A binder for this site on a thioredoxin family protein from a Spirochaetales bacterium had to satisfy mixed chemistry. The target's loops present a tryptophan, a proline and a valine among charged side chains and backbone hydrogen-bonding groups, while a neighbouring helix sets leucines beside glutamate and lysine. All structures and binding outcomes described here were computed, and none came from an experiment.

Target sequence: MSNRISQDRLAKALHDALTWSEFVDRMQVNKDRIEENFRAHQLTASDRAVLSRLPCRLTVLALVHDWCGDVAANLPILARFEEAGYIKLAILEKNPHNTDLGLLYPHRSGEVHIPIYIAYDDQLQEQGHFIERSARLDALMASWTEEFWQKNSQLTRAAEFSQLEESTKTQLLLWLNNRRNEVRDQERSDMAAWLSEGSFKK

Starting binder, 75 residues: MSFEEYRQYYLEELKEQYMEVLIFAKNEAQANELRGEYLKVKSQAENAKSGAELEDIYNGLKKFSGKFLRRVAKE

Here is the predicted structure of the unmutated complex.
Amino acid sequence: MSNRISQDRLAKALHDALTWSEFVDRMQVNKDRIEENFRAHQLTASDRAVLSRLPCRLTVLALVHDWCGDVAANLPILARFEEAGYIKLAILEKNPHNTDLGLLYPHRSGEVHIPIYIAYDDQLQEQGHFIERSARLDALMASWTEEFWQKNSQLTRAAEFSQLEESTKTQLLLWLNNRRNEVRDQERSDMAAWLSEGSFKK
Amino acid sequence: MSFEEYRQYYLEELKEQYMEVLIFAKNEAQANELRGEYLKVKSQAENAKSGAELEDIYNGLKKFSGKFLRRVAKE
């Protein structure tokens, strides 16, 4: 398996990256949310059993924004995996100078979607990547979106999120965030499975 | 990246940040406050003359958004 990011570029990315505590210290937008999610995530015996199958401590390069809700939800999971000794987390805030990294891992839509997590073994050979959310969570969000419309028939629905009235966008995003918080244990379990199996190019 | 590509990058980032923060507004006055700041920084980015200026504008909205969220949490 060959790396998408060259050795020289990876070395620069890892050099530029922040630790978890440095990233949280610098956060402006979702700092309280990410800290709350970190506190809410605790590794179970099942999580540890899955992660103990890893053949080495992985390095996970993360391309993120501090205002991204998906980052606020799932980066703290990786921080708990790091705290427990299963990974080393290296965090880059997306900017124009590292756009080249995101372009190597396009979402299935063809666009760059964050977060992007790339796992490397102890020889810095790429083992897998993760984009935005698991397939299970995407399916749940689709189901929760339909439930939202059924419960809010007075609101004007549109084919695309971008076409919704601003107040409707806000209500839908809040609804989805609250529902996501109800499945934190499953989201964490899915991420542990991803690391252990190297399974998704999503 | 050309300067216009830098501008479009930051215009999209400003919009996405605004949408993520807006969900925490608890009333119309708070939503209007955030929208007003977003529209101001959007106009500044449309008229910016350098990548450094665009970056400053972007970081300025992040600082505003952080303060906004702390105020909203106390109400």
């Amino acid at each position: 398996m060959s790396n998408r990011i060259s050795q020289d570029r990876l070395a620069k990315a890892l050099h530029d990256a922040l630790t978890w505590s440095e990233f949280v210290d610098r956060m402006q937008v979702n700092k309280d949310r990410i800290e709350e999610n970190f506190r809410a995530h605790q590794l179970t015996a099942s999580d540890r059993a899955v992660l103990s199958r890893l053949p080495c401590r992985l390095t996970v390069l993360a391309l993120v924004h501090d205002w991204c809700g998906d980052v606020a939800a799932n980066l703290p999971i990786l921080a708990r995996f790091e705290e427990a000794g299963y990974i080393k987390l290296a965090i880059l805030e997306k900017n124009p100078h590292n756009t080249d990294l995101g372009l190597l891992y396009p979402h299935r839509s063809g666009e760059v979607h964050i977060p992007i997590y790339i796992a490397y073994d102890d020889q810095l050979q790429e083992q897998g990547h993760f984009i935005e959310r698991s397939a299970r969570l995407d399916a749940l969000m689709a189901s929760w979106t339909e439930e939202f419309w059924q419960k809010n028939s007075q609101l004007t629905r549109a084919a695309e999120f971008s076409q919704l009235e601003e107040s409707t966008k806000t209500q839908l995003l809040l609804w989805l965030n609250n529902r996501r918080n109800e499945v934190r244990d499953q989201e964490r379990s899915d991420m542990a499975a991803w690391l252990s199996e190297g399974s998704f190019k999503k | 990246m050309s300067f216009e590509e830098y501008r479009q990058y930051y215009l999209e980032e400003l919009k996405e940040q605004y949408m993520e923060v807006l969900i925490f507004a608890k009333n119309e006055a708070q939503a209007n406050e955030l929208r007003g700041e977003y529209l101001k920084v959007k106009s500044q980015a449309e008229n910016a003359k350098s990548g450094a200026e665009l970056e400053d504008i972007y970081n300025g909205l992040k600082k505003f958004s952080g303060k906004f969220l702390r105020r909203v949490a106390k109400e």

Round 1 made the binder substitutions Tyr6→Lys + Tyr10→Trp + Lys63→Leu. Both tyrosines, in helix 1, lay against target Pro96, and Lys63 in helix 3 grazed target Gln28. Predicted affinity fell. Trp10 kept the proline contact and Leu63 stayed peripheral, but Lys6 hardly reached the proline. Elsewhere, binder Met1 and Tyr9 picked up target Thr99, while binder Lys62 lost target Val29. Removing a ring from the proline may have been costly, though no substitution was isolated.

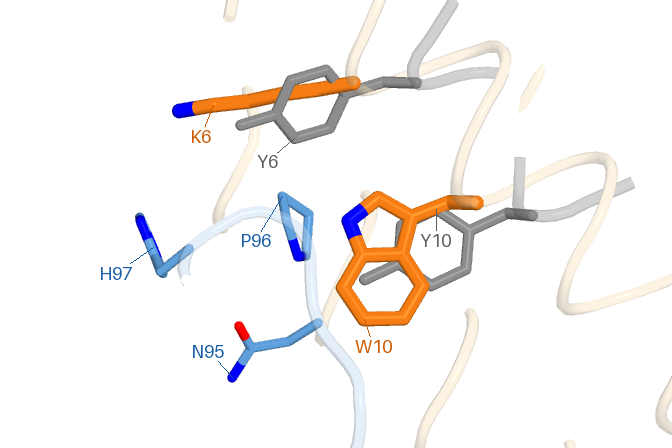
Tyr6→Lys + Tyr10→Trp near target Asn95, Pro96 and His97, with old side chains in gray, new ones in orange and target residues in blue. Throughout, dashed lines are the polar contacts of just the one model drawn; only those that persist from model to model count as bonds in the text.

Round 2 tried Leu22→Gln in helix 1, where the leucine only brushed target Glu166 and Thr170. Predicted affinity rose, making this the running best. Glutamine touched the same residues just as lightly, so the contacts did not explain the gain.

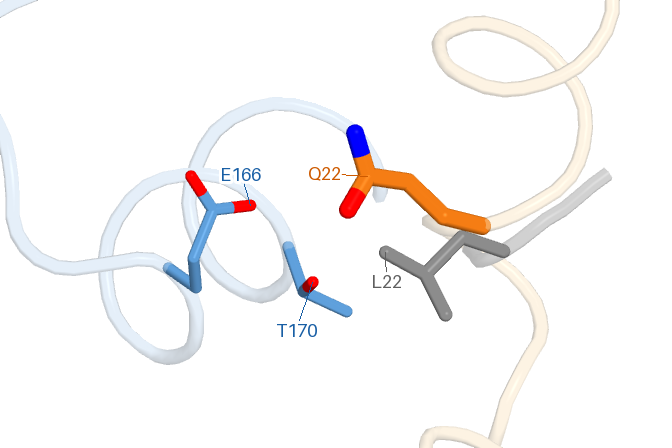
Leu22→Gln beside target Glu166 and Thr170.

Round 3 combined Glu13→Leu + Tyr18→Lys in helix 1. Glu13 lay against target His65, hydrogen-bonded to it and formed a salt bridge with target Lys94, whereas Tyr18 had no consistent partner. The pair was expected to hurt badly. The binder could no longer be placed reliably, perhaps because leucine can make neither of glutamate's polar interactions.

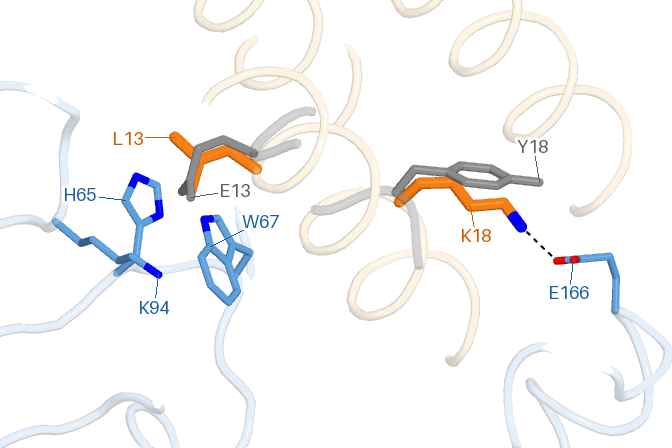
Glu13→Leu + Tyr18→Lys with target His65, Trp67, Lys94 and Glu166.

In round 4, Glu13→Leu alone replaced the carboxylate that engaged target His65 and Lys94. Predicted affinity fell steeply, again without a dependable bound model. The leucine was therefore enough to do the damage, plausibly by leaving those polar target groups unpartnered.

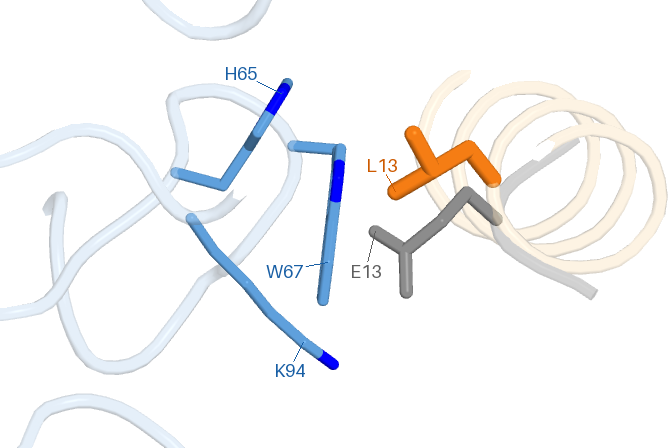
Glu13→Leu among target His65, Trp67 and Lys94.

Round 5 introduced Glu16→Arg one helical turn along, where the glutamate rested on target Trp67. A large drop in predicted affinity followed, and the binding geometry became uncertain. Arginine's greater length or positive charge may have been a poor match for this spot.

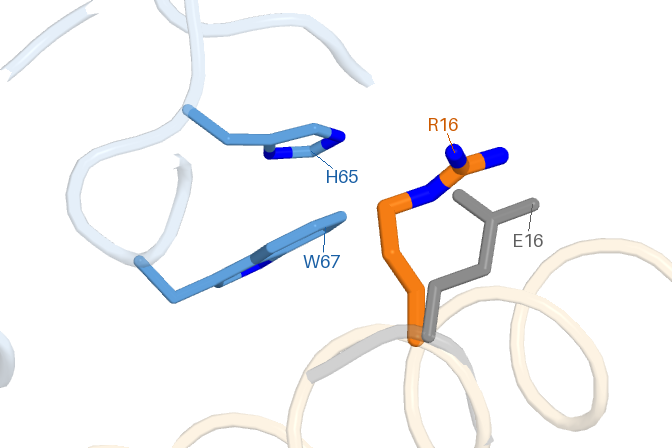
Glu16→Arg, overlaid on the earlier design's pose, near target His65 and Trp67.

Round 6 tested Ala52→Lys at a helix 3 position with no lasting target contact. Predicted affinity was essentially unchanged, and the substitution was not kept. Lysine found no partner either, consistent with a position outside the interface.

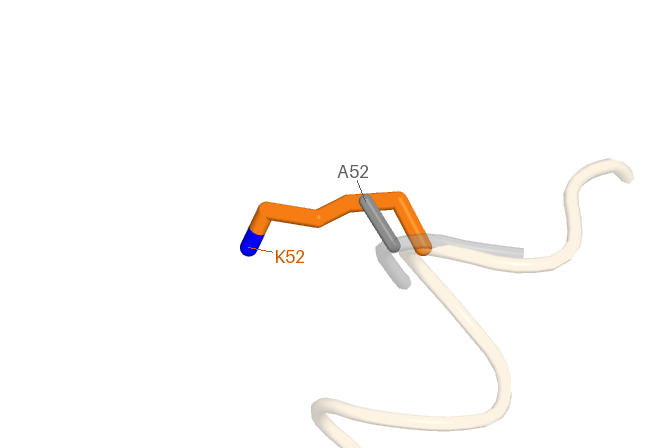
Ala52→Lys, with no target residue near enough to draw.

Round 7 brought together Tyr6→Leu + Glu13→Leu + Tyr18→Lys. Tyr6 covered target Pro96, Glu13 engaged target His65 and Lys94, and Tyr18 had no regular contact. This set was expected to hurt severely, and it yielded no trustworthy complex. Leu13 alone had already caused a large loss, so little could be learned about Leu6.

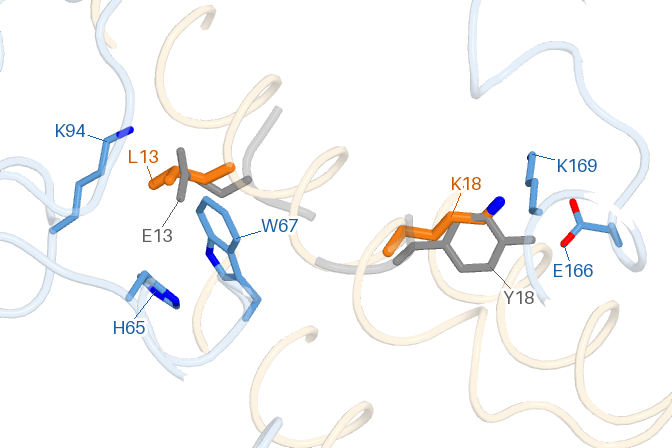
Glu13→Leu + Tyr18→Lys with target His65, Trp67, Lys94, Glu166 and Lys169.

Round 8 made Glu13→Val + Glu20→Lys + Lys63→Gln. Glu13 had its usual partners, Glu20 in helix 1 lay on target Trp67 and hydrogen-bonded to the backbone of target Gly69, and Lys63 now rested against target Gln28. Predicted affinity fell sharply, with no clear placement of the binder. Valine lacks polar groups, and lysine cannot accept a hydrogen bond from a backbone amide as glutamate can, so either could have contributed.

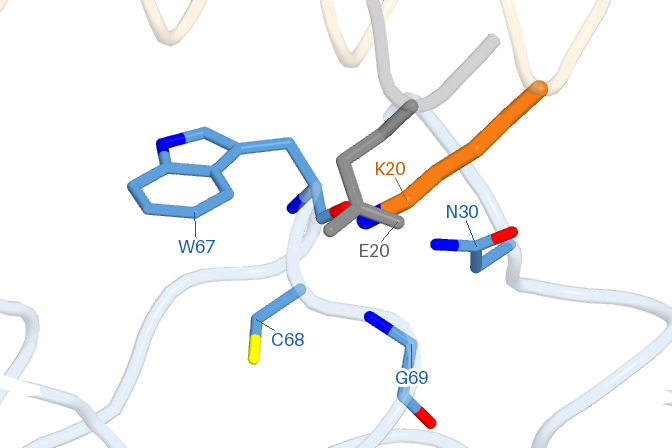
Glu20→Lys near target Asn30, Trp67, Cys68 and Gly69.

Round 9 paired Tyr10→Pro + Ala25→Gly. The tyrosine contacted target Pro96, and the alanine, in a binder loop, skimmed target Thr170. The predicted loss of affinity was large, and new contacts could not be assigned. Proline removes the aromatic ring and tends to break helices, while glycine loosens the backbone, so the binder's own shape may have suffered.

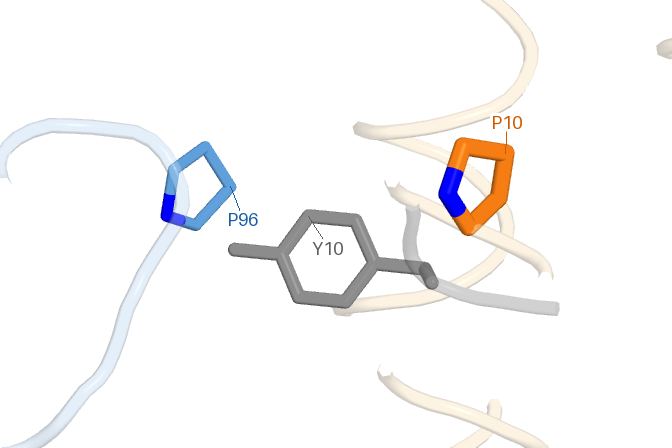
Tyr10→Pro opposite target Pro96.

In round 10, Met1→Leu + Glu13→Arg altered the N-terminal residue lying on target Pro96 and the glutamate paired with target His65 and Lys94. Predicted affinity fell far below that of the running best, and no convincing bound arrangement emerged. Repulsion between arginine and target Lys94 was a plausible cause, although Leu1 was not tested separately.

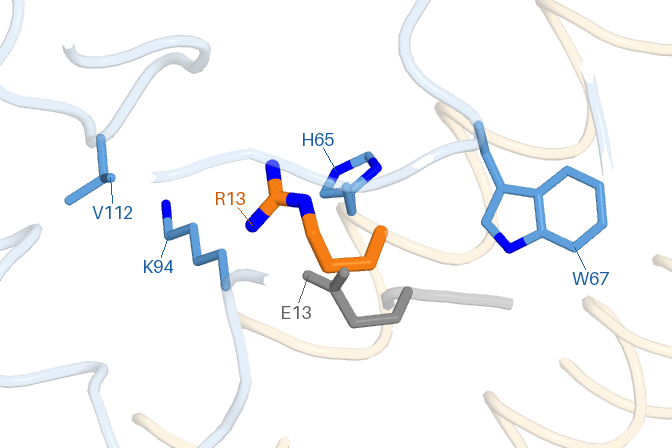
Glu13→Arg with target His65, Trp67, Lys94 and Val112.

Round 11 tried Gln17→Leu + Lys63→Gln + Gly66→Tyr. Gln17 in helix 1 sat against target Trp67; in helix 3, Lys63 contacted target Gln28 and Gly66 grazed target Gln28 and Val29. The combination was expected to hurt. Leu17 kept the tryptophan contact and Tyr66 settled against target Gln28, which Gln63 scarcely reached. Binder Tyr58 lost its hydrogen bond to target His65, binder Lys62 left target Gln28, and binder Met1 left target Pro96. A bulky ring in place of glycine might have shifted the binder, but the individual effects were unresolved.

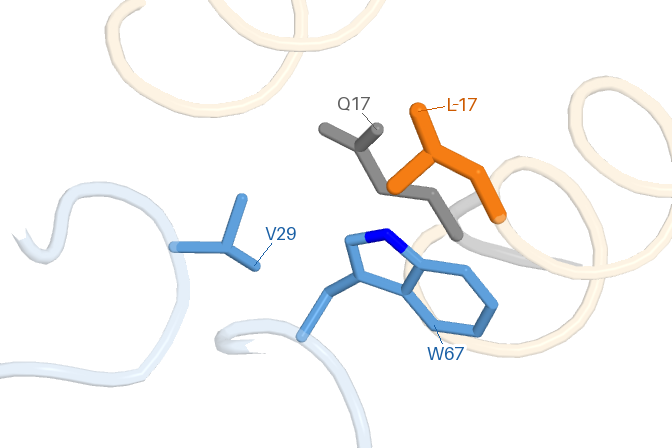
Gln17→Leu beside target Val29 and Trp67.

Round 12 applied Glu16→Gln + Gln17→Met to neighbours that both leaned on target Trp67. Together they were expected to help, and they joined Gln22 in the running best. Both new side chains stayed on the tryptophan. Flexible, sulfur-containing methionine often suits an aromatic face, and glutamine keeps glutamate's shape without its charge, so either or both may have improved the fit.

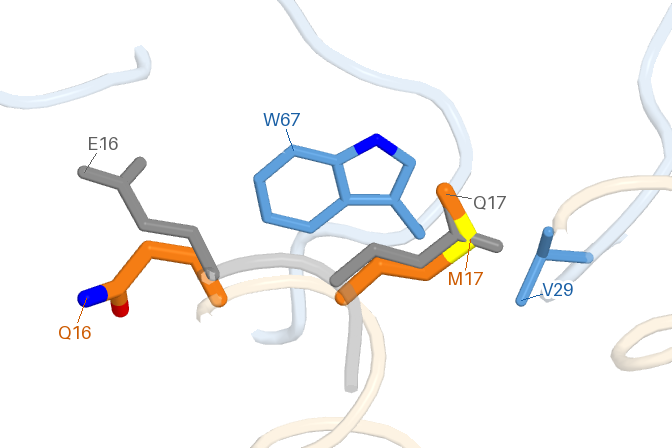
Glu16→Gln + Gln17→Met beside target Val29 and Trp67.

Round 13 placed Glu13→Leu in this new background, where the glutamate still bonded to target His65 and Lys94. Predicted affinity fell, though less drastically than in round 4. Leucine lay against target His65 without the hydrogen bond or salt bridge, and binder Tyr9 gained contact with target Thr99. The revised packing around the tryptophan may have made the polar loss easier to bear.

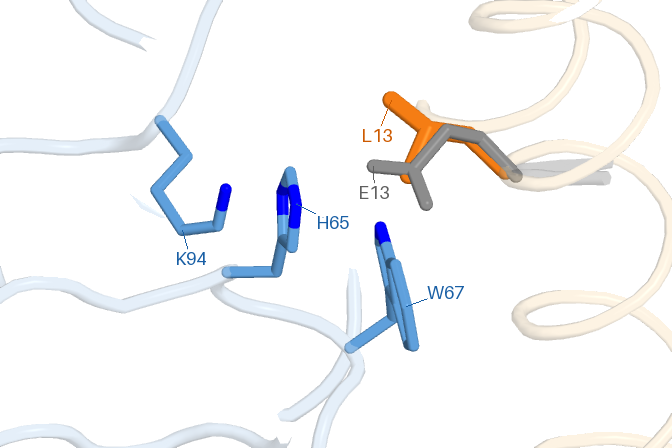
Glu13→Leu with target His65, Trp67 and Lys94.

Round 14 made Glu13→Asn + Tyr18→Lys + Gln22→Ile. Glu13 held target His65 and Lys94, Tyr18 remained unengaged, and Gln22 brushed target Glu166 and Thr170. Predicted affinity rose, and all three were carried forward. Asn13 lay against target Trp67, Lys18 formed a salt bridge with target Glu166, and Ile22 remained marginal. Binder Tyr9 gained a backbone hydrogen bond to target Lys94 and contact with target Thr99, while binder Met19 reached target Lys169. The new salt bridge may have offset the lost one, and small, polar asparagine may have suited position 13 better than leucine, but no single substitution could be credited.

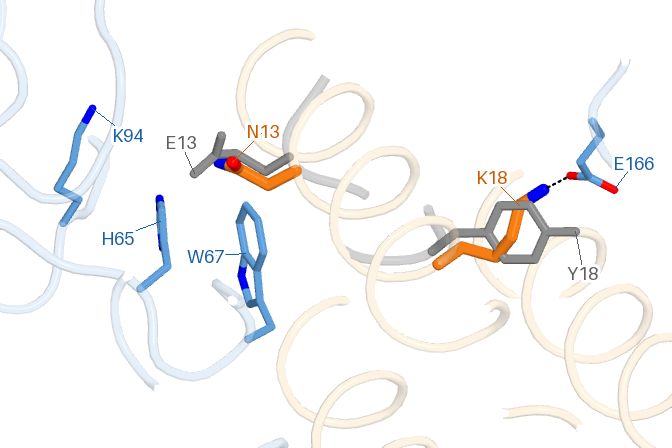
Glu13→Asn + Tyr18→Lys with target His65, Trp67, Lys94 and Glu166.

Round 15 tested Met17→Asn + Arg35→Glu. Met17 covered target Trp67, and Arg35 in helix 2 formed a salt bridge with target Glu166. Predicted affinity fell heavily, leaving the binder's position undetermined. Asparagine offers the tryptophan less nonpolar surface, and the new carboxylate could repel the target's, so either might have been responsible.

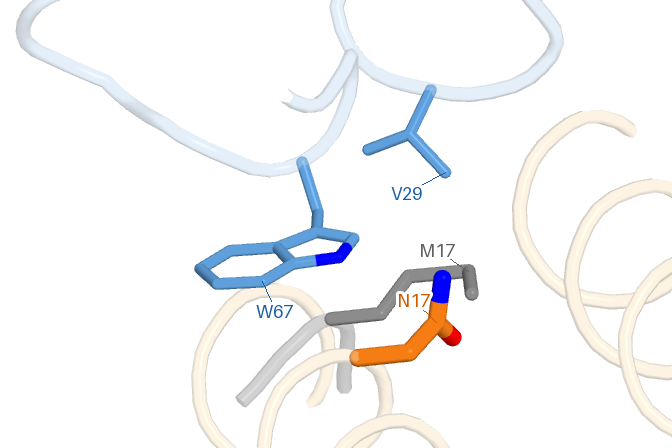
Met17→Asn near target Val29 and Trp67.

The best design overall came from round 14 and was predicted to bind far better than the start, from which it differed by Glu13→Asn + Glu16→Gln + Gln17→Met + Tyr18→Lys + Leu22→Ile.

Final binder: MSFEEYRQYYLENLKQMKMEVIIFAKNEAQANELRGEYLKVKSQAENAKSGAELEDIYNGLKKFSGKFLRRVAKE

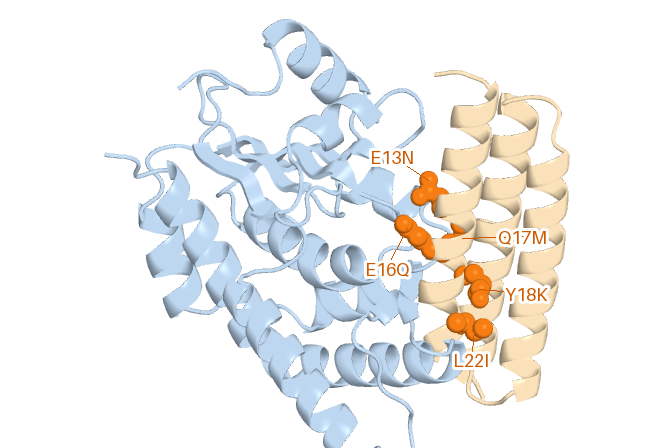
The whole final complex, with the target in pale blue, the binder in pale orange and side chains that differ from the start as orange spheres.

The predictions favored a binder that surrounded target Trp67 with uncharged side chains, here Asn13, Gln16 and Met17, together with a glutamate at position 20 reaching the backbone of target Gly69. Positive binder residues Lys18 and Arg35 met target Glu166, and nonpolar Met19, Ile23 and Phe24 covered the target helix around Leu173 and Leu174. Binder tyrosines 6, 9 and 10 gathered around target Pro96, with Tyr6 and Tyr9 also hydrogen-bonding to that loop. From binder helix 3, Tyr58 hydrogen-bonded to target His65 and Trp67, Lys62 paired with target Asp66 and Glu93, and Ser65 and Leu69 lay on target Val29, although these positions were never varied.

The clearest choices to avoid, according to the predictions, were leucine at binder position 13 and arginine at 16. Evidence from combinations alone also argued against valine or arginine at 13, proline at 10, asparagine at 17, charge reversal at 20 or 35, losing the ring at 6 and adding one at 66.